# Swapping side chains on a minibinder for a HIRAN domain-containing protein

The starting design is a 66-residue minibinder, and its target is a HIRAN domain-containing protein from Rhodospirillales.

Target sequence: MTDLSASTGGRAVAAAGDFNPYAAYAEQATGGARNIVKFRKGRFFYGQDDVEIPPGTRLVADMAGARVGWVRWRDGRPTDEVMVLIGEGVAPPRRDELGDRDRELWETDERGDPKDPWQLTNHLPLIGPETGDRFLFATSTRGGIGAIGVLARAYGTLYRQKPGKLPVVELEASDYAHPNKAYGRVDVPVLELVDWVEEAGFLTPAPEAPEPEPRQEPPRAADAMQQGSDSGAGRRTRF

Starting design: MIEILREILEALKDGEDFNFSDASPEVKYYILALISYYYYYNDDDDGDDDDDFFSLEEFIEYLFSQ

Here is the predicted structure of the unmutated complex.
């Protein structure tokens, strides 16, 4: 493993149901958000240094940590986040509850069209099978959300046949022809279910009371901000 | 399983809250897919477009027929 990515461990947080969003956000910023996995142009990368993850790499998917919700973007960086654990059985807020409904105030995309600052986002924790290194696949793209959805369906279908096990996914890419020929082919991530491992080998420690870690914030050199996985506003401790 | 997904779909369409804490873990993962796809397929064009390959409801049935 390179240099102590997110595998240096998650911090314990208060028990489930803790309503303090700043405590949960701070832990994400210090443990999970640091090793964000992004998919870009047919390849996977993690961390602020954009370390490539080779195609065919196998990671354990921590399905119990899967989240869905919204990340707000401005100037290419996340400013707010509302994510829920799917296992808690409570839905994320609806888009119309989030504000920012005056389209004249929205930024524009590369084509000049208004772009909703609130992006529906999925988070899927991933774990290195040999190192225990922890990563977070964060995505708001149709392809990424689709890949997580396919994995989630397969996991749900096989759940009772695989008690106490987590899926192992192989990171791959595929493509399709965009309906608008001007875009050409679009790369999409594939999280191919290829094996199963015992969940007990990958349980995380119980959370401790949250505390702000002194996080050395990299210069806003923006390279990490360009990766979409900065949708993990967890790189910032403010809400 | 299909009934809870239909109930959640209707709540999403009606702008109502819903809760699925009593659903089994396997069903919760189907609900993850449903919520995510609802917001992608139910933007201005997908919800009313009869020419799409799948409506949201057809997509849900496809998920369970596989």
């Amino acid at each position: 493993m390179t240099d102590l990515s997110a595998s240096t461990g998650g911090r314990a947080v208060a028990a489930a149901g803790d309503f303090n969003p700043y405590a949960a956000y701070a832990e994400q910023a210090t443990g999970g958000a640091r090793n964000i996995v992004k998919f870009r142009k047919g390849r996977f990368f993690y961390g602020q240094d954009d370390v490539e993850i080779p195609p065919g790499t196998r990671l354990v998917a921590d399905m119990a940590g899967a989240r869905v919700g919204w990340v707000r973007w401005r100037d290419g960086r996340p400013t707010d986040e509302v994510m829920v654990l799917i296992g808690e059985g409570v839905a994320p807020p609806r888009r119309d509850e989030l504000g920012d409904r005056d389209r004249e105030l929205w930024e524009t995309d590369e084509r000049g069209d208004p772009k909703d600052p609130w992006q529906l986002t999925n988070h899927l924790p991933l774990i290195g099978p040999e190192t225990g290194d922890r990563f977070l696949f964060a995505t708001s793209t149709r392809g990424g959300i689709g890949a997580i959805g396919v994995l989630a369906r397969a996991y749900g279908t096989l759940y009772r046949q695989k008690p106490g096990k987590l899926p192992v996914v192989e990171l791959e890419a595929s493509d399709y022809a965009h309906p608008n020929k001007a875009y050409g082919r679009v790369d999409v991530p594939v999280l191919e279910l290829v094996d199963w491992v015992e969940e007990a080998g990958f349980l995380t420690p119980a959370p401790e009371a949250p505390e702000p870690e002194p996080r050395q914030e990299p210069p806003r050199a923006a390279d990490a901000m360009q990766q979409g996985s900065d949708s993990g506003a967890g790189r910032r401790t403010r809400f | 399983m299909i009934e809870i997904l239909r109930e959640i779909l209707e709540a999403l369409k009606d702008g109502e809250d819903f809760n699925f804490s009593d659903a089994s873990p396997e069903v919760k993962y189907y609900i993850l897919a449903l919520i995510s796809y609802y917001y992608y397929y139910n933007d201005d064009d997908d919800g009313d477009d009869d020419d799409d390959f799948f409506s949201l409801e057809e997509f849900i049935e496809y998920l369970f027929s596989q």

The binder lies against the target mainly through its second helix. Along it, Y29 and L32 meet a largely nonpolar patch that includes target M63, V68 and I86, S36 hydrogen-bonds to target N122, and Y40 and Y41 lean on target R142. In the preceding loop, binder F20 covers target I86, G89, V90 and A91.

All structures and effects here come from computation, not from experiment. Each candidate is built on the best design so far and compared with it.

## 1. F20L

F20L is expected to weaken binding. The binder's loop phenylalanine covers target I86 and G89 through A91, with a backbone hydrogen bond to G89. With leucine, the binder cannot be placed reliably, which suggests that this patch needs the broad ring. The starting design stays.

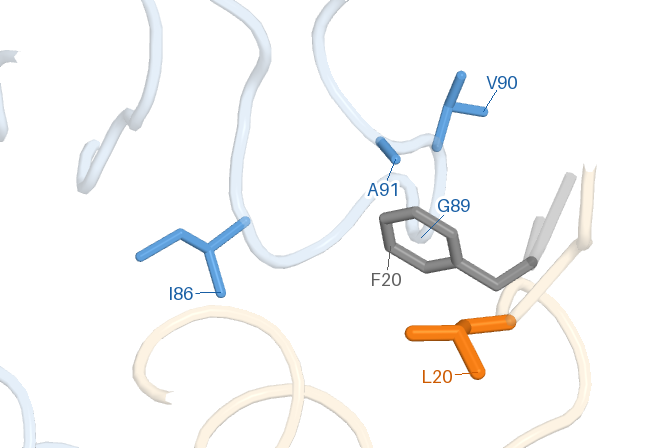
F20L beside target I86, G89, V90 and A91, with the old side chain in gray, the new one in orange and target residues in blue. Dashes in these pictures mark polar contacts in a single prediction; the description keeps to bonds found in a majority of the models.

## 2. Y41W

With Y41W in place, predicted binding stays about level. The tyrosine in the second helix rests against target R142 and hydrogen-bonds to it, whereas tryptophan finds no lasting contact. The pose moves and binder D49 forms a salt bridge with R142, possibly making up the loss. The swap is not kept.

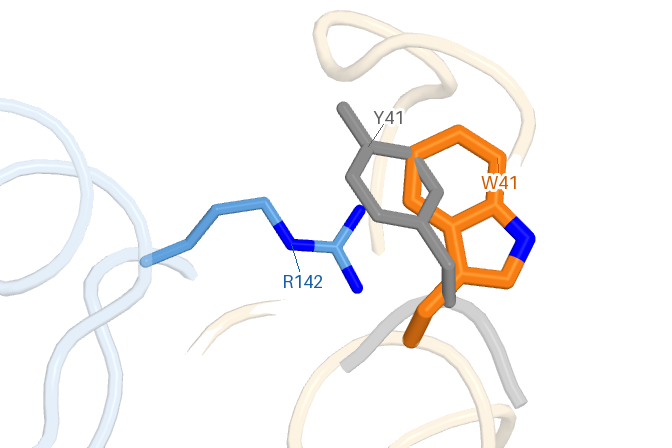
Y41W shown with target R142.

## 3. Y29M + D43Y

Basically, Y29M + D43Y pushes predicted binding sharply upward. At binder position 29, methionine gives up tyrosine's hydrogen bond to the target M63 backbone and its contact with I86. It keeps target M63, A152 and Y155 and adds A66, nonpolar surroundings that suit a flexible, greasy side chain.

Further along the helix, D43 has no stable partner, but Y43 reaches target W70 and R95, both good neighbors for an aromatic ring. The pose also shifts, bringing binder E26, K28 and L32 against target Y155, I86 and A66, respectively. Neither swap can be credited alone, and both go into the new best design so far.

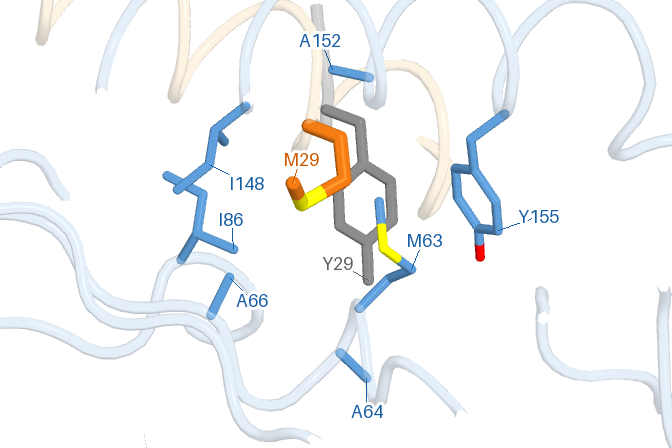
Y29M among target M63, A64, A66, I86, I148, A152 and Y155.

## 4. S36A

In the S36A variant, modelled recognition of the target is far poorer. Alanine lacks the hydroxyl with which this mid-helix serine can hydrogen-bond to target N122, and no trustworthy pose emerges. That small polar link seems to help seat the helix, so S36 stays.

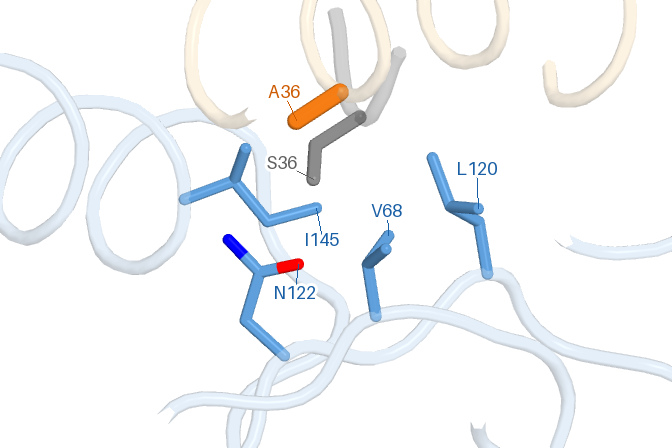
S36A with target V68, L120, N122 and I145.

## 5. L32M

L32M is expected to leave binding about as is. Methionine keeps the helix leucine's contacts with target A66, R67, V68 and I86, and extends to N122. Binder Y39 gains target P92, while binder K28 loses target I86. Either nonpolar side chain appears to fill the space, and leucine is retained.

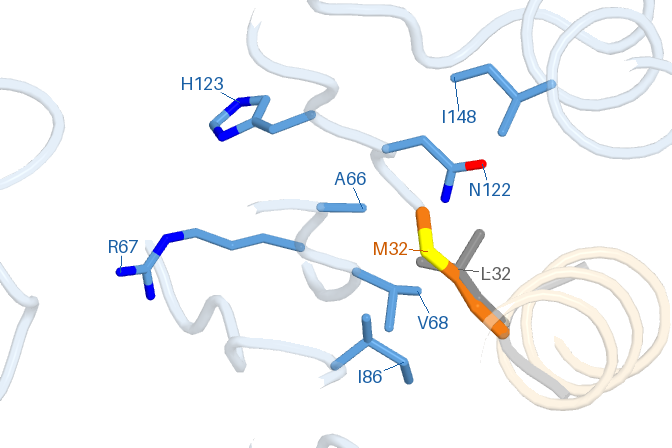
L32M near target A66, R67, V68, I86, N122, H123 and I148.

## 6. Q66R

With Q66R in place, computed binding holds roughly steady. The binder's terminal glutamine only grazes target R153 and T157. In a shifted pose, arginine hydrogen-bonds to R153 through its own backbone, something that requires no particular side chain. The swap is dropped.

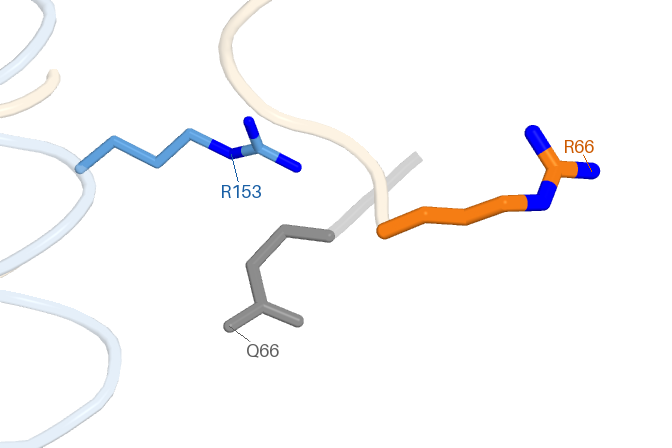
Q66R near target R153, with the old binder laid onto the new pose.

## 7. D48N

D48N moves predicted binding essentially nowhere. The aspartate, in the binder's acidic loop, merely brushes target H178, and asparagine has no persistent contact. Binder Y30 picks up target A152, to no evident benefit. The charge here seems to matter little, and D48 remains.

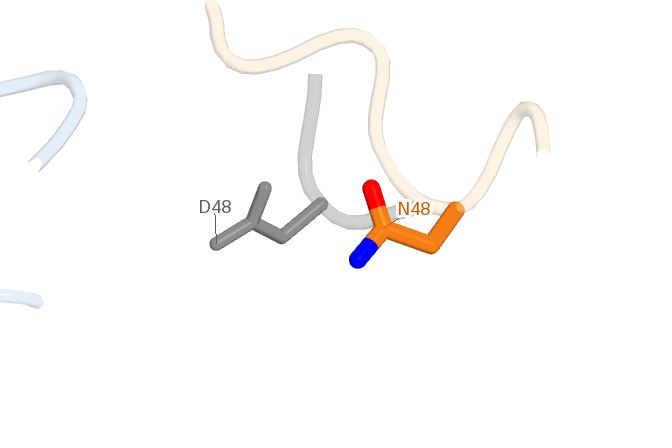
D48N with the old binder laid onto the new pose and no target residue close enough to draw.

## 8. D17H

In the D17H variant, predicted recognition is much the same. The binder's loop aspartate sits near the like charge of target E97. Histidine should ease that repulsion, but it only skims target R94 and E97 and offers little in return. It is not carried forward.

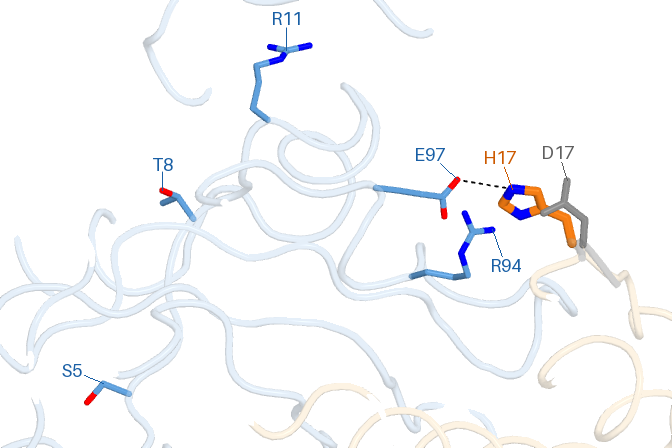
D17H with target S5, T8, R11, R94 and E97.

## 9. N19D + K28R

N19D + K28R is expected to weaken binding greatly. In the binder's loop, N19 lightly touches target G89 and V90, and D19 only G89. In the helix, arginine keeps lysine's contact and backbone hydrogen bond with target G87 but loses I86. Target A91 trades binder I35 for F20. These modest changes do not explain so large a drop, and neither swap can be singled out. Both are discarded.

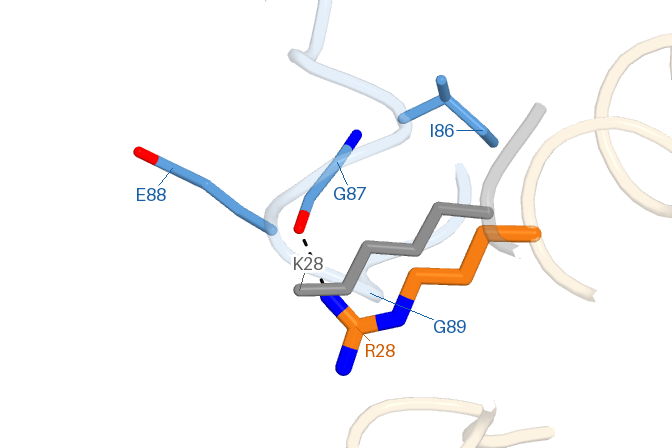
K28R beside target I86, G87, E88 and G89.

## 10. D44N

With D44N in place, predicted binding rises. The aspartate, late in the second helix, hardly reaches target Q119 and S140. Asparagine settles against Q119 and hydrogen-bonds to the backbone of target W118 and L120. Its amide can donate as well as accept hydrogen bonds, which probably suits this strand better than a carboxylate does.

Elsewhere, binder D17 forms a salt bridge with target R94, binder F20 and F53 gain target A91 and R142, and binder I35 loses A91. D44N joins the best design so far.

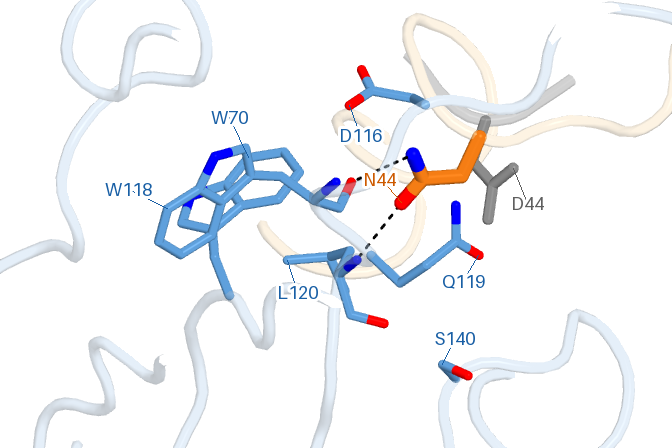
D44N with target W70, D116, W118, Q119, L120 and S140.

## 11. D52S

Basically, D52S leaves computed binding where it is. The loop aspartate has only glancing contact with target Y176 and A177. Serine instead meets target Y183, as does binder D51, and the backbone of binder F53 bonds to target H178. The loop appears to find an equivalent fit, and the swap is set aside.

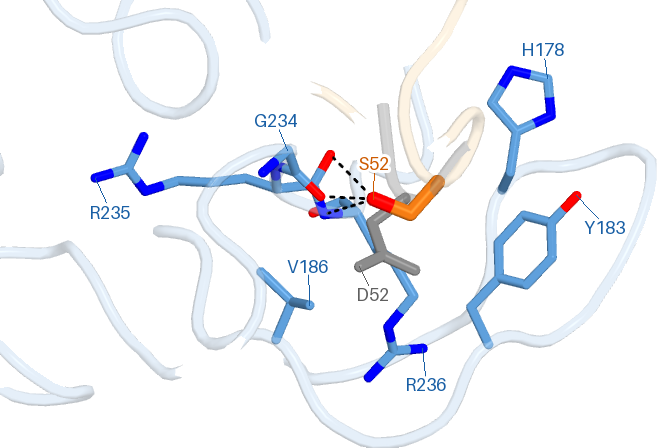
D52S near target H178, Y183, V186, G234, R235 and R236.

## 12. F20L + Y43R

In the F20L + Y43R variant, modelled recognition is much poorer. Binder L20 keeps target I86 and G89 but loses V90, A91 and the backbone hydrogen bond. Binder R43 holds neither target W70 nor R95, perhaps repelled by the latter.

The pose shifts, and binder N44 leaves target W118, Q119 and L120. New links from N44 to target R103 and from binder D45 to target K115 and D116 do not compensate. F20L is also unfavorable alone in candidate 1, so the share due to Y43R is unknown. Neither is kept.

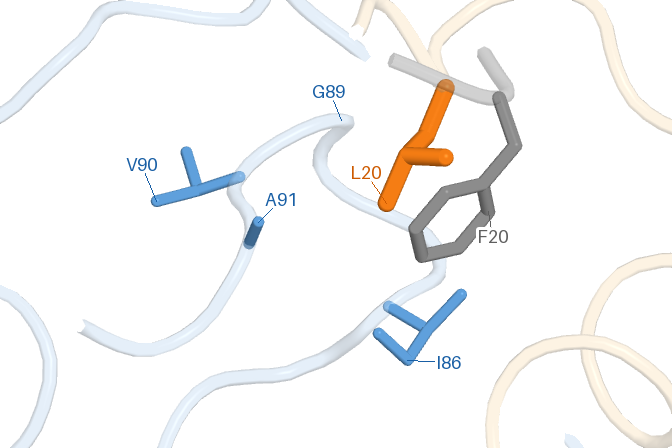
F20L against target I86, G89, V90 and A91.

## 13. D52Y

D52Y is expected to leave binding largely unchanged. Tyrosine exchanges aspartate's faint contacts with target Y176 and A177 for a place against target R142. With serine and tyrosine both about neutral, this loop position looks tolerant. D52 stays.

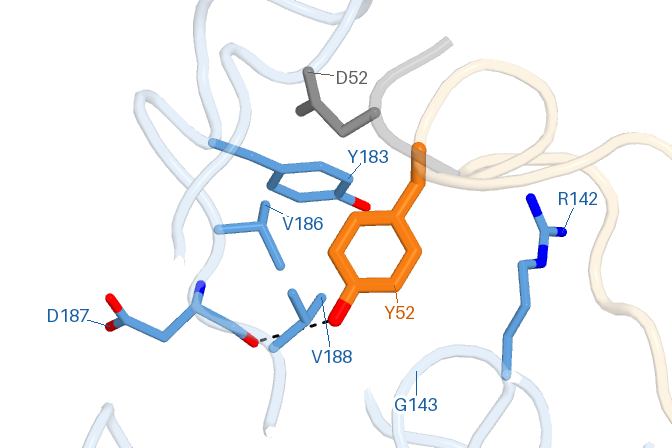
D52Y with target R142, G143, Y183, V186, D187 and V188.

## 14. S36F

With S36F in place, predicted binding falls steeply. Serine's hydrogen bond to target N122 is no longer possible, and the model finds no dependable placement for the binder. The ring may crowd the site, but small alanine also fares badly, so the missing hydroxyl is the likelier common cause. Serine is retained.

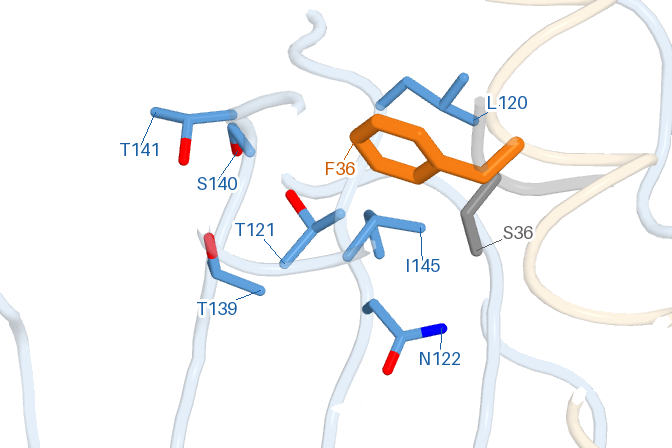
S36F among target L120, T121, N122, T139, S140, T141 and I145.

## 15. F53Y

Basically, F53Y pushes predicted binding upward. Tyrosine preserves the loop phenylalanine's contacts with target R142, G143 and V188 and adds G146. No new hydrogen bond appears, so the gain may reflect fuller coverage of this glycine-rich helix face. It comes even though binder F20 loses its backbone bond to target G89 and binder Y37 loses target I145. F53Y is carried into the best design so far.

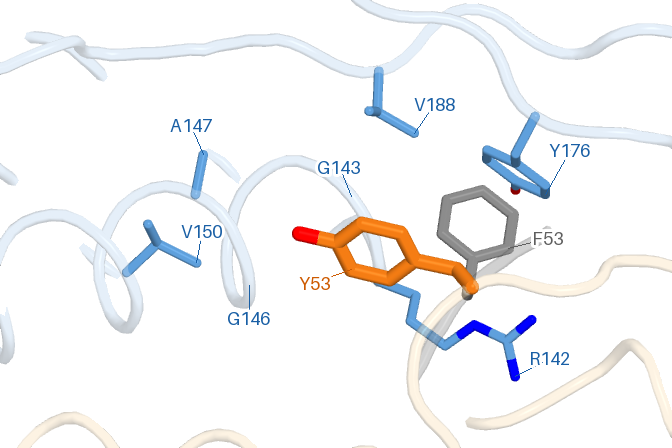
F53Y with target R142, G143, G146, A147, V150, Y176 and V188.

## 16. Y30I + S36A

In the Y30I + S36A variant, predicted recognition is far weaker. Binder I30 still touches target R153 but loses tyrosine's hydrogen bond to that backbone and its contact with G156. Binder A36 makes no bond to target N122 and only grazes it and its neighbors.

In the shifted pose, binder F20 regains its bond to target G89 but slips off I86 and A91. S36A is very costly alone in candidate 4, so the effect of Y30I remains open. Both are left out.

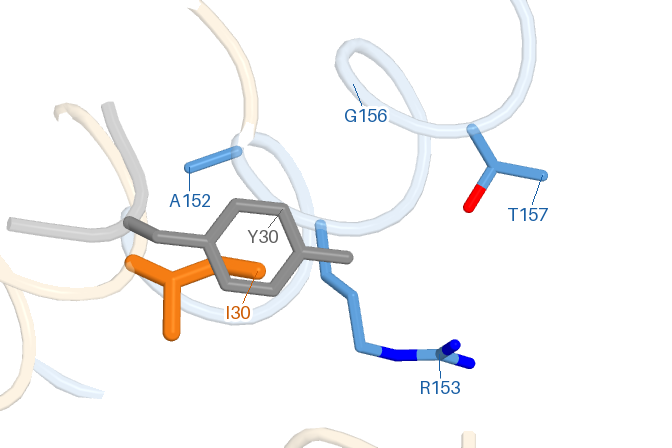
Y30I near target A152, R153, G156 and T157.

## The final design and what the target wants

The best design overall is candidate 15, carrying Y29M + D43Y + D44N + F53Y. It is predicted to bind far better than the start, with a confidently modelled interface.

Final design: MIEILREILEALKDGEDFNFSDASPEVKMYILALISYYYYYNYNDDGDDDDDYFSLEEFIEYLFSQ

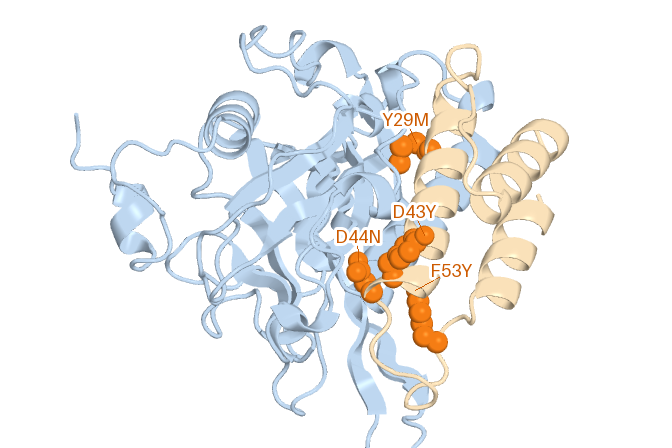
The whole final complex, with the target in pale blue, the binder in pale orange and side chains that differ from the start as orange spheres.

The predictions favor a binder helix with nonpolar side chains at 29 and 32, facing the patch around target M63, A66 and I86, and precisely placed polar ones further along: S36 for target N122 and N44 for the backbone of target W118 and L120. They favor aromatic rings around this core, with F20 over target I86 and G89 through A91, Y43 against target W70 and R95, and Y53 across target R142 through G146. Support for M29 and Y43 applies to the pair.

Binder positions 17, 41, 48, 52 and 66 tolerate the swaps tried, without predicted gain. The changes to avoid are removing the hydroxyl at 36, shrinking F20 to leucine, and combining N19D with K28R.